Designing a minibinder against a pyridoxamine 5'-phosphate oxidase family protein

The target was a pyridoxamine 5'-phosphate oxidase family protein from Hyphomicrobiales.

Target sequence: MNIREMTREECTAMLKSARLGRLGCVRDNRPYVVPIHFAFGDNFIFSFSLLGKKVEWMRVNPRVCLQVDDVGNVHGWKSVVVDGVFEDLPNAPALNPAAPAIDQQGAVSDHEREFAWSLLQKHANWWEPGSLNLGGTPVPAGSHLFYQIKIETISGRQAFR

Starting binder sequence: MSEKEKLVEEIIEYLEELKDRFKELAKKTGSKRFKRLYKAAKVLLEDVKSMPNPEEVLAYLIY

Backbone model:
Amino acid sequence: MNIREMTREECTAMLKSARLGRLGCVRDNRPYVVPIHFAFGDNFIFSFSLLGKKVEWMRVNPRVCLQVDDVGNVHGWKSVVVDGVFEDLPNAPALNPAAPAIDQQGAVSDHEREFAWSLLQKHANWWEPGSLNLGGTPVPAGSHLFYQIKIETISGRQAFR
Amino acid sequence: MSEKEKLVEEIIEYLEELKDRFKELAKKTGSKRFKRLYKAAKVLLEDVKSMPNPEEVLAYLIY
């Protein structure tokens, strides 16, 4: 069996086609690993989750890893590991209608910032059960969160038979 | 409809709203960020819809 390092292009191709991975979180020197559904794009991992232990832990320590593999055939396996940083949705400076604030970074358009703020309202429980209100009607009870992981490193290995 | 099926339907509605808003903002602004968010929401939504039962959907969301 031959084992080699995968190129960045091979790793990103695998991430683009994969839907399931294992998210690793850490709190108080204790690892916690659970399955997640995700989408890869533009150096980010995106996912949707209900509120639970992984979200609680990522909010305390946002440094995470994601492992994705293809291990189901006699011809070998592939495994990709991503190290990254958890972020709720993109943090927009206060676009609260009652609080005029100017974002001087200029990296994000006003429309993009306004929309991100409408989803992320810091003073409302956007990231907690039943708090998201996109259509003017509160979402019923249940924990849900759309989040991203900003990728810091990608590495992968492949084994051949 | 069970409580788990109701929750999955709520998740689908939420993801559909996100997808549509991101698409609208991407078109209006030309923003790469909103295009990226739209594509991600679309993939996640189709993935949730393709799962055969609510227990499978929720197993990935509730840990």

Every structure and every change in binding described here was predicted by computer, and nothing was measured in the lab.

The first mutant, A40L/A41I/D47T, enlarged two alanines and removed a negative charge in the binder's second helix. The starting design, which served as the baseline, could not be placed reliably on the target, so the old residues had no known partners. The change was computed to be unfavorable. The mutant's placement was just as uncertain, leaving no contacts to explain the result.

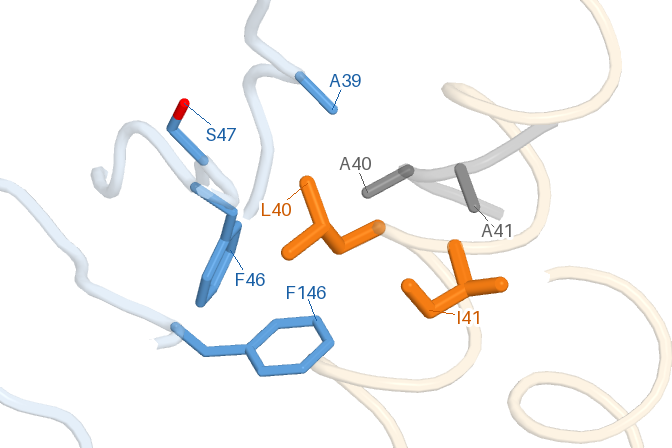
A40L and A41I near target A39, F46, S47 and F146, with old side chains in gray, new ones in orange and target residues in blue. Each close-up shows one of several predicted models, with close polar atoms joined by dashes; the text goes by what most predictions agree on, which may be fewer bonds.

F22M/V43Y/S50A exchanged a ring for a flexible chain in the first helix, and added a ring and removed a hydroxyl in the second. It was computed to be neutral. No dependable binding mode emerged, and the baseline stayed.

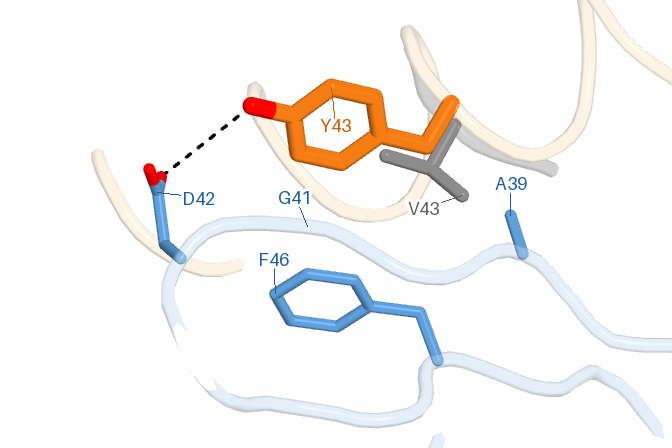
V43Y near target A39, G41, D42 and F46, with the old binder laid onto the new pose.

E17Q/L44A/Y63D neutralized a charge in the first helix, shortened a leucine in the second and made the terminal tyrosine acidic. The computed effect was unfavorable. Two large side chains were gone, but without a credible complex their loss could not be tied to the outcome.

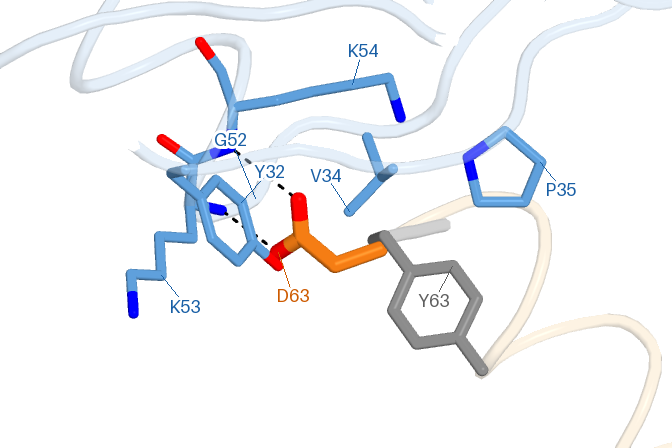
Y63D near target Y32, V34, P35, G52, K53 and K54.

R33M/F34T/D47Q removed two charges and an aromatic ring from the second helix. Predicted binding was essentially unchanged, and the binder's position remained unresolved.

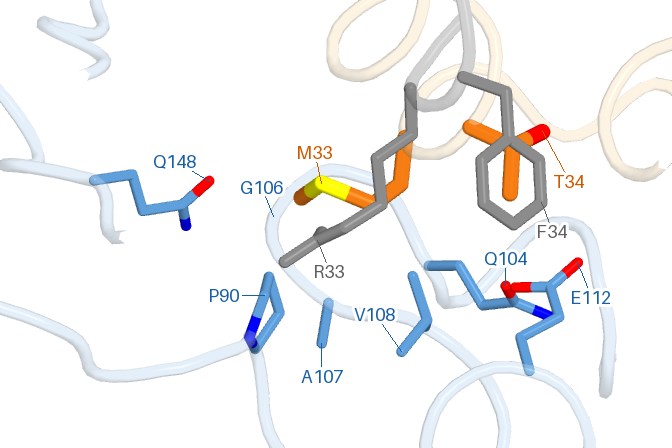
R33M and F34T near target P90, Q104, G106, A107, V108, E112 and Q148.

F34H/L61A/Y63W altered the second helix, the third helix and the terminus, all still without established contacts. This too was computed to be neutral and was not kept, although an interface now appeared. Binder H34 lay against target E112. A61 touched target L50 and made main-chain hydrogen bonds to S49 and L50, while W63 rested on target V34 and P35 and bonded through its backbone to K53 and K54.

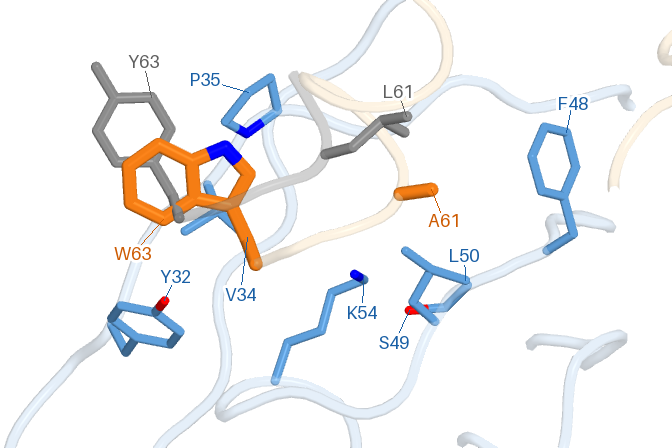
Y63W and L61A near target Y32, V34, P35, F48, S49, L50 and K54.

Y14F/L25I/L61I removed a hydroxyl and swapped two leucines for isoleucines, again in the unplaced starting design. The combination was computed to be favorable and became the baseline. Binder F14 sat against target H144, L145 and F146, and I25 met the helical residues A116 and L119. I61 covered target F48, S49 and L50, with backbone hydrogen bonds to the latter two. Nonpolar side chains plausibly suited these largely hydrophobic patches, though no single replacement could be credited.

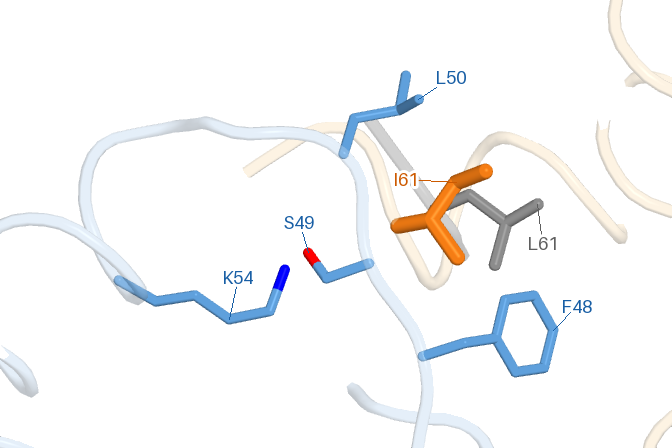
L61I near target F48, S49, L50 and K54.

In S2T/I11T/E13A, only I11, in the first helix, had been in steady contact, touching target F48 and H144. The result was computed to be strongly favorable, and this mutant took over as the baseline. T11 kept both partners and added a hydrogen bond to H144, while T2 and A13 stayed out of the interface. Threonine offers a methyl for packing and a hydroxyl for the histidine, which made it the likeliest contributor, although it was not tested alone.

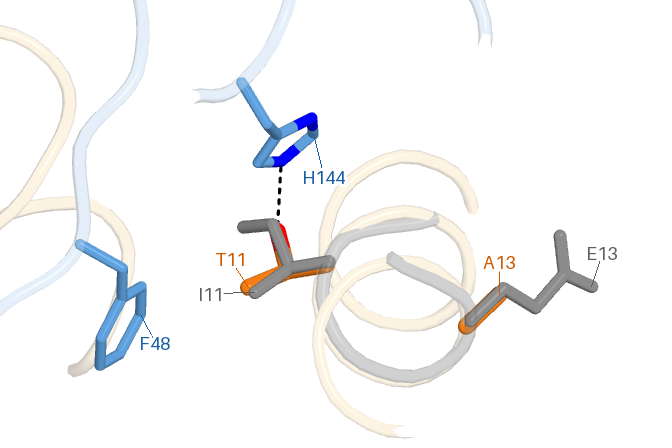
I11T and E13A with target F48 and H144, the old binder laid onto the new pose.

F14Y/A41V/D47H came next. Binder F14 had lain along target H144 to F146, A41 had touched F146, and D47 had formed a salt bridge with target R19 and a hydrogen bond with H37. The mutant was computed to be unfavorable. The binder shifted, and Y14 reached target W127 and hydrogen-bonded to the F146 backbone in place of packing against that residue. V41 still touched F146. H47 stayed beside R19 and H37 but made neither polar bond, a probable part of the cost.

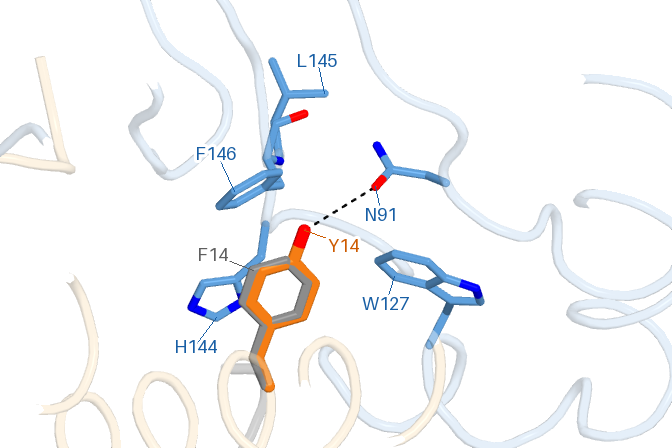
F14Y near target N91, W127, H144, L145 and F146, with the old binder laid onto the new pose.

F14Y/V43I/L44V paired the same tyrosine with two second-helix replacements. V43 had only grazed target R19 and A39, whereas L44 was nestled among target H37, F38, A39, S47, F48 and F146. The prediction was strongly unfavorable. Y14 kept the phenylalanine's partners and added target W126 and the bond to the F146 backbone, and I43 settled against A39. V44, however, reached only H37 and F48, suggesting that valine was too short to fill the site.

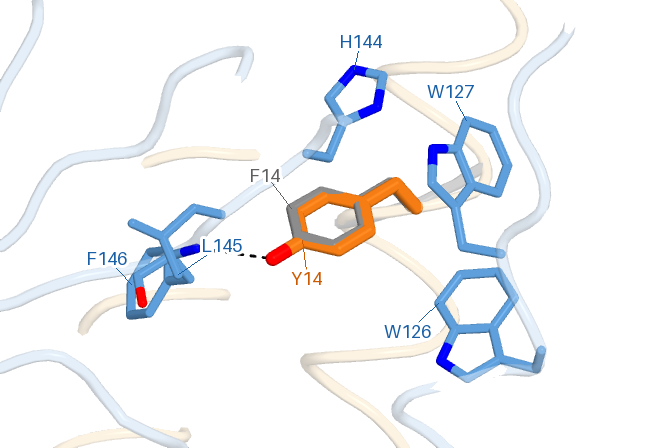
F14Y near target W126, W127, H144, L145 and F146, with the old binder laid onto the new pose.

T11I/R21E/D47N changed the threonine bonded to target H144, an arginine with no lasting contact, and the aspartate paired with target R19 and H37. It was computed to be very unfavorable. In a shifted pose, I11 touched only target F48, E21 met L119, and N47 kept packing and a backbone hydrogen bond with R19 but lost H37. Giving up both the H144 bond and the salt bridge probably outweighed the contacts gained.

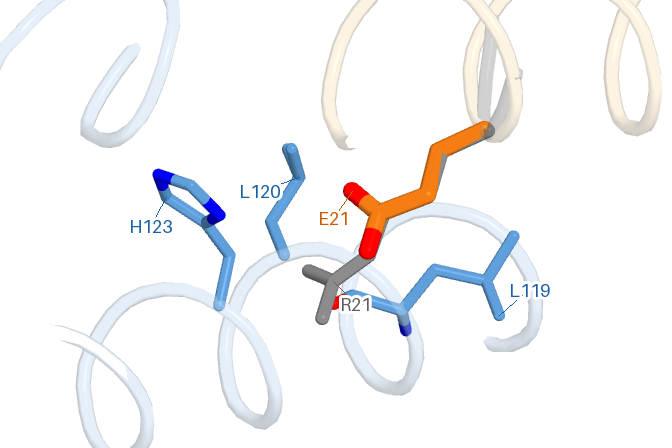
R21E near target L119, L120 and H123, with the old binder laid onto the new pose.

F14N/L15S/Y60E made three large hydrophobic or aromatic residues polar. F14 had covered target H144 to F146, L15 had touched F48 and F146, and Y60, in the third helix, had lain across L20, P35, I36 and H37. The computed effect was strongly unfavorable. The binder could no longer be placed with any certainty, presumably because so much of its nonpolar face was gone.

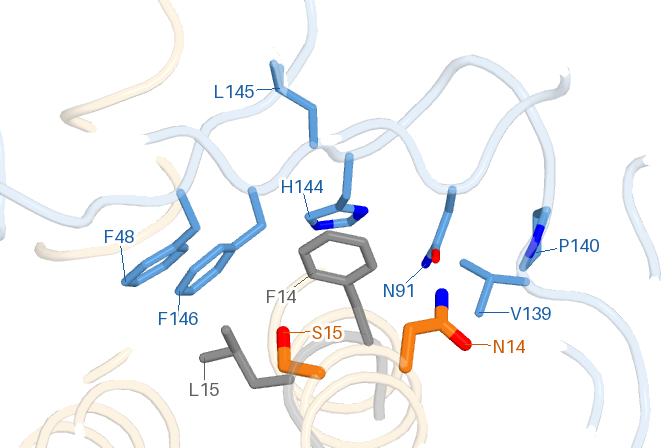
F14N and L15S near target F48, N91, V139, P140, H144, L145 and F146, with the mutant laid onto the earlier design's pose.

T11I/A13E/I61A restored two starting residues and shortened a third. T11 had engaged target F48 and H144, A13 had no steady partner, and I61 had covered F48 to L50. This was also computed to be strongly unfavorable. I11 again lost H144, and E13 made no contact. A61 preserved the backbone hydrogen bonds but packed only against F48, so those bonds alone appeared insufficient to sustain the interface.

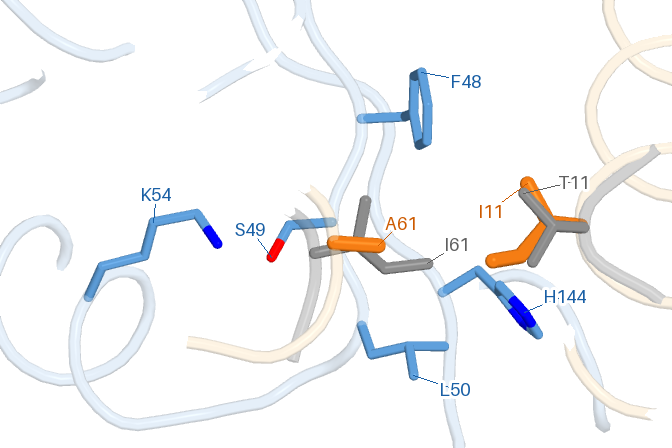
I61A and T11I near target F48, S49, L50, K54 and H144, with the old binder laid onto the new pose.

L18F/L44G/D47Y replaced a first-helix leucine touching target F146, the leucine enclosed between target H37 and F48, and the aspartate paired with R19. A large unfavorable change was computed. F18 extended to target L120 and W126, but G44 scarcely reached H37 and F48, and Y47 lay against L20 and H37 without the salt bridge. Glycine probably left a cavity and may also have weakened the helix.

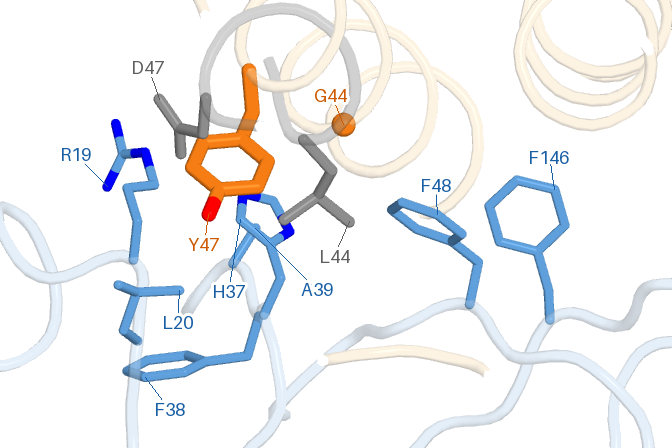
L44G and D47Y near target R19, L20, H37, F38, A39, F48 and F146.

T11S/D47N/I61A made smaller or uncharged versions of the residues facing target H144, R19 and L50, respectively. Together they were computed to be markedly unfavorable. S11 still bonded to H144 but no longer touched F48. N47 hydrogen-bonded to R19 without pairing charges, and A61 again kept its backbone bonds while losing packing against S49 and L50. Each site retained hydrogen bonding, which suggested that the missing nonpolar bulk, the missing charge or both mattered.

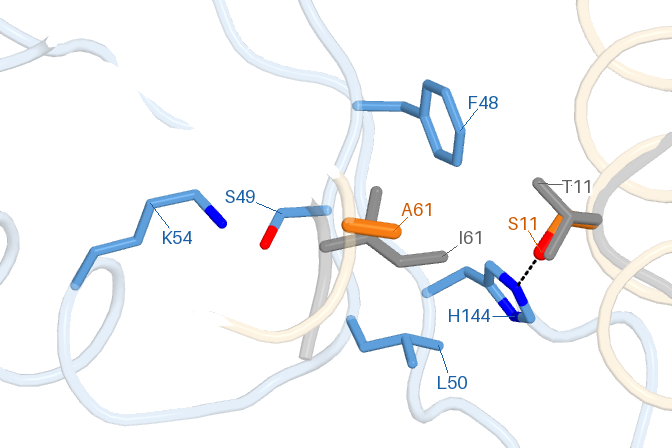
I61A and T11S near target F48, S49, L50, K54 and H144, with the old binder laid onto the new pose.

F14Y/D47F/A59V revisited the ring on target H144 to F146 and the salt bridge to R19, along with a third-helix alanine that just brushed target P35. The outcome was computed to be unfavorable. The binder moved, and Y14 packed against target W126 and H144 and bonded to the F146 backbone. F47 contacted R19, L20 and H37, while V59 remained marginal. The added packing apparently could not replace the aspartate's polar bonds, though the tyrosine may have shared the blame.

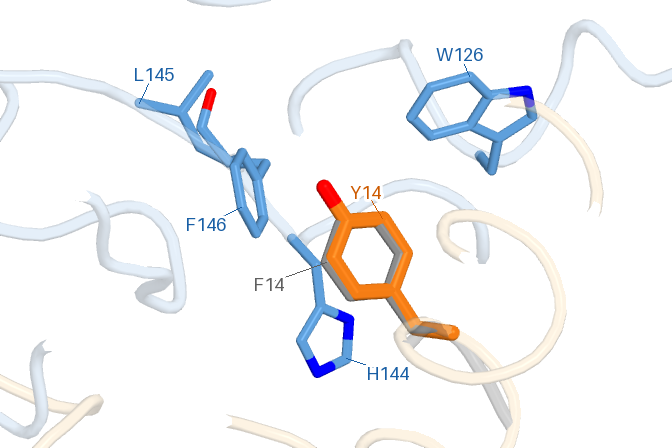
F14Y near target W126, H144, L145 and F146, with the old binder laid onto the new pose.

F14P/D20L/R21K changed the same phenylalanine and two first-helix residues that had no steady partners. It proved strongly unfavorable in the computation. P14 retained only target H144, L20 made no contact, and K21 reached target L119 and H123. The pose shifted, and binder T11 lost both its F48 contact and its H144 bond. Proline lacks the ring's reach and a backbone amide hydrogen, so it likely disturbed both the packing and the helix.

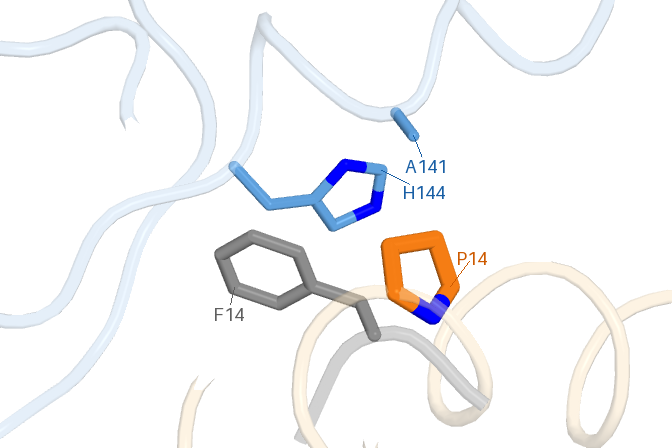
F14P near target A141 and H144, with the old binder laid onto the new pose.

L7V/L18A/I61F shortened the leucines touching target L50 and F146 and enlarged the isoleucine over F48 to L50. The computed result was very unfavorable. V7 hardly reached L50, and A18 traded F146 for target W126. F61 kept all the isoleucine's partners and backbone bonds. The thinner packing along the first helix was the more visible explanation, but a poor fit of the new ring could not be excluded.

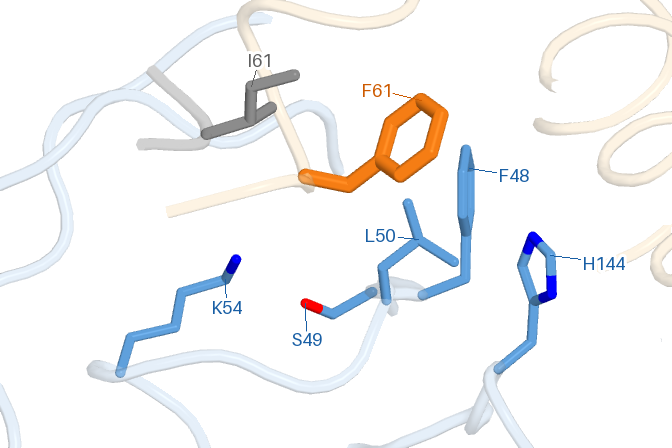
I61F near target F48, S49, L50, K54 and H144.

F34I/L37Y/I62M altered two second-helix residues and one in the terminal loop. F34 had no steady partner, L37 had touched target F46 and L89, and I62 had skimmed target L50, G52 and K54. The mutant was computed to be favorable and became the baseline. Y37 lay against F46 alone, while I34 and M62 made no new contacts. Binder Y60 gained a backbone hydrogen bond to target K54, but L15, A41 and L44 lost touch with F146. Aromatic packing with F46 may have helped, yet the contacts did not clearly explain the gain.

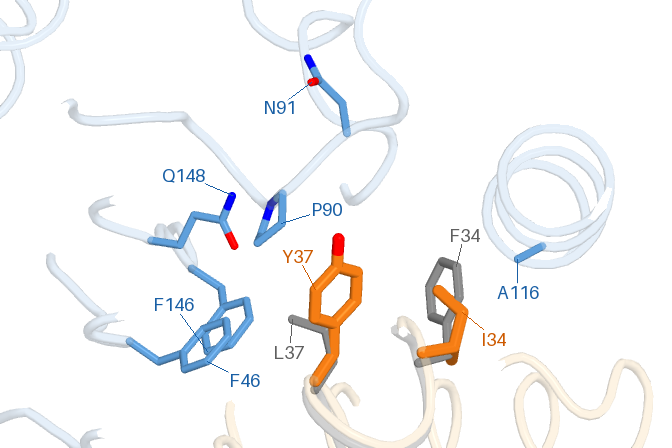
L37Y and F34I near target F46, P90, N91, A116, F146 and Q148, with the old binder laid onto the new pose.

That mutant was the best design overall, with a confidently modelled interface and far better predicted binding than the start. It carried Y14F/L25I/L61I, S2T/I11T/E13A and F34I/L37Y/I62M.

Final binder sequence: MTEKEKLVEETIAFLEELKDRFKEIAKKTGSKRIKRYYKAAKVLLEDVKSMPNPEEVLAYIMY

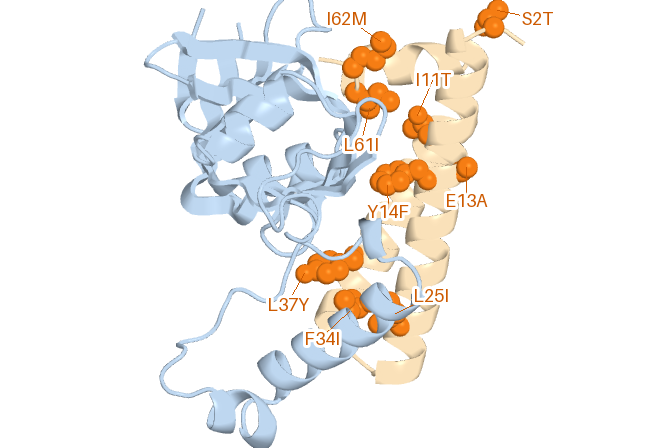
The final complex, with the target in pale blue, the binder in pale orange and side chains that differ from the start as orange spheres.

Because the replacements always came in groups, the preferences at individual positions remained inferences. The predictions favored a broad hydrophobic face over the target's strands. Binder F14, L18 and F22 gathered around target F146, while L15, L44, V48, V57 and I61 surrounded target F48. L7 and I61 covered target L50, and Y60 spanned L20 and P35 to H37. At the margins, Y37 and A40 met target F46, and I25 met L119 and L120.

The favored polar groups were a threonine at binder position 11, which bonded to target H144 while still touching F48, and an aspartate at 47 for target R19 and H37. Backbone hydrogen bonds from binder positions 60, 61 and 63 secured the C-terminal end. Binder R36 also paired with target D42, although neither that salt bridge nor the like-charge approach of binder R33 to target R113 was tested in the bound design.

The predictions disfavored mutants that shrank binder positions 7, 18, 44 or 61, made 14, 15 and 60 polar, put isoleucine or serine at 11, or removed the charge at 47. They also favored phenylalanine at 14 over proline or tyrosine, despite the tyrosine's extra hydrogen bond.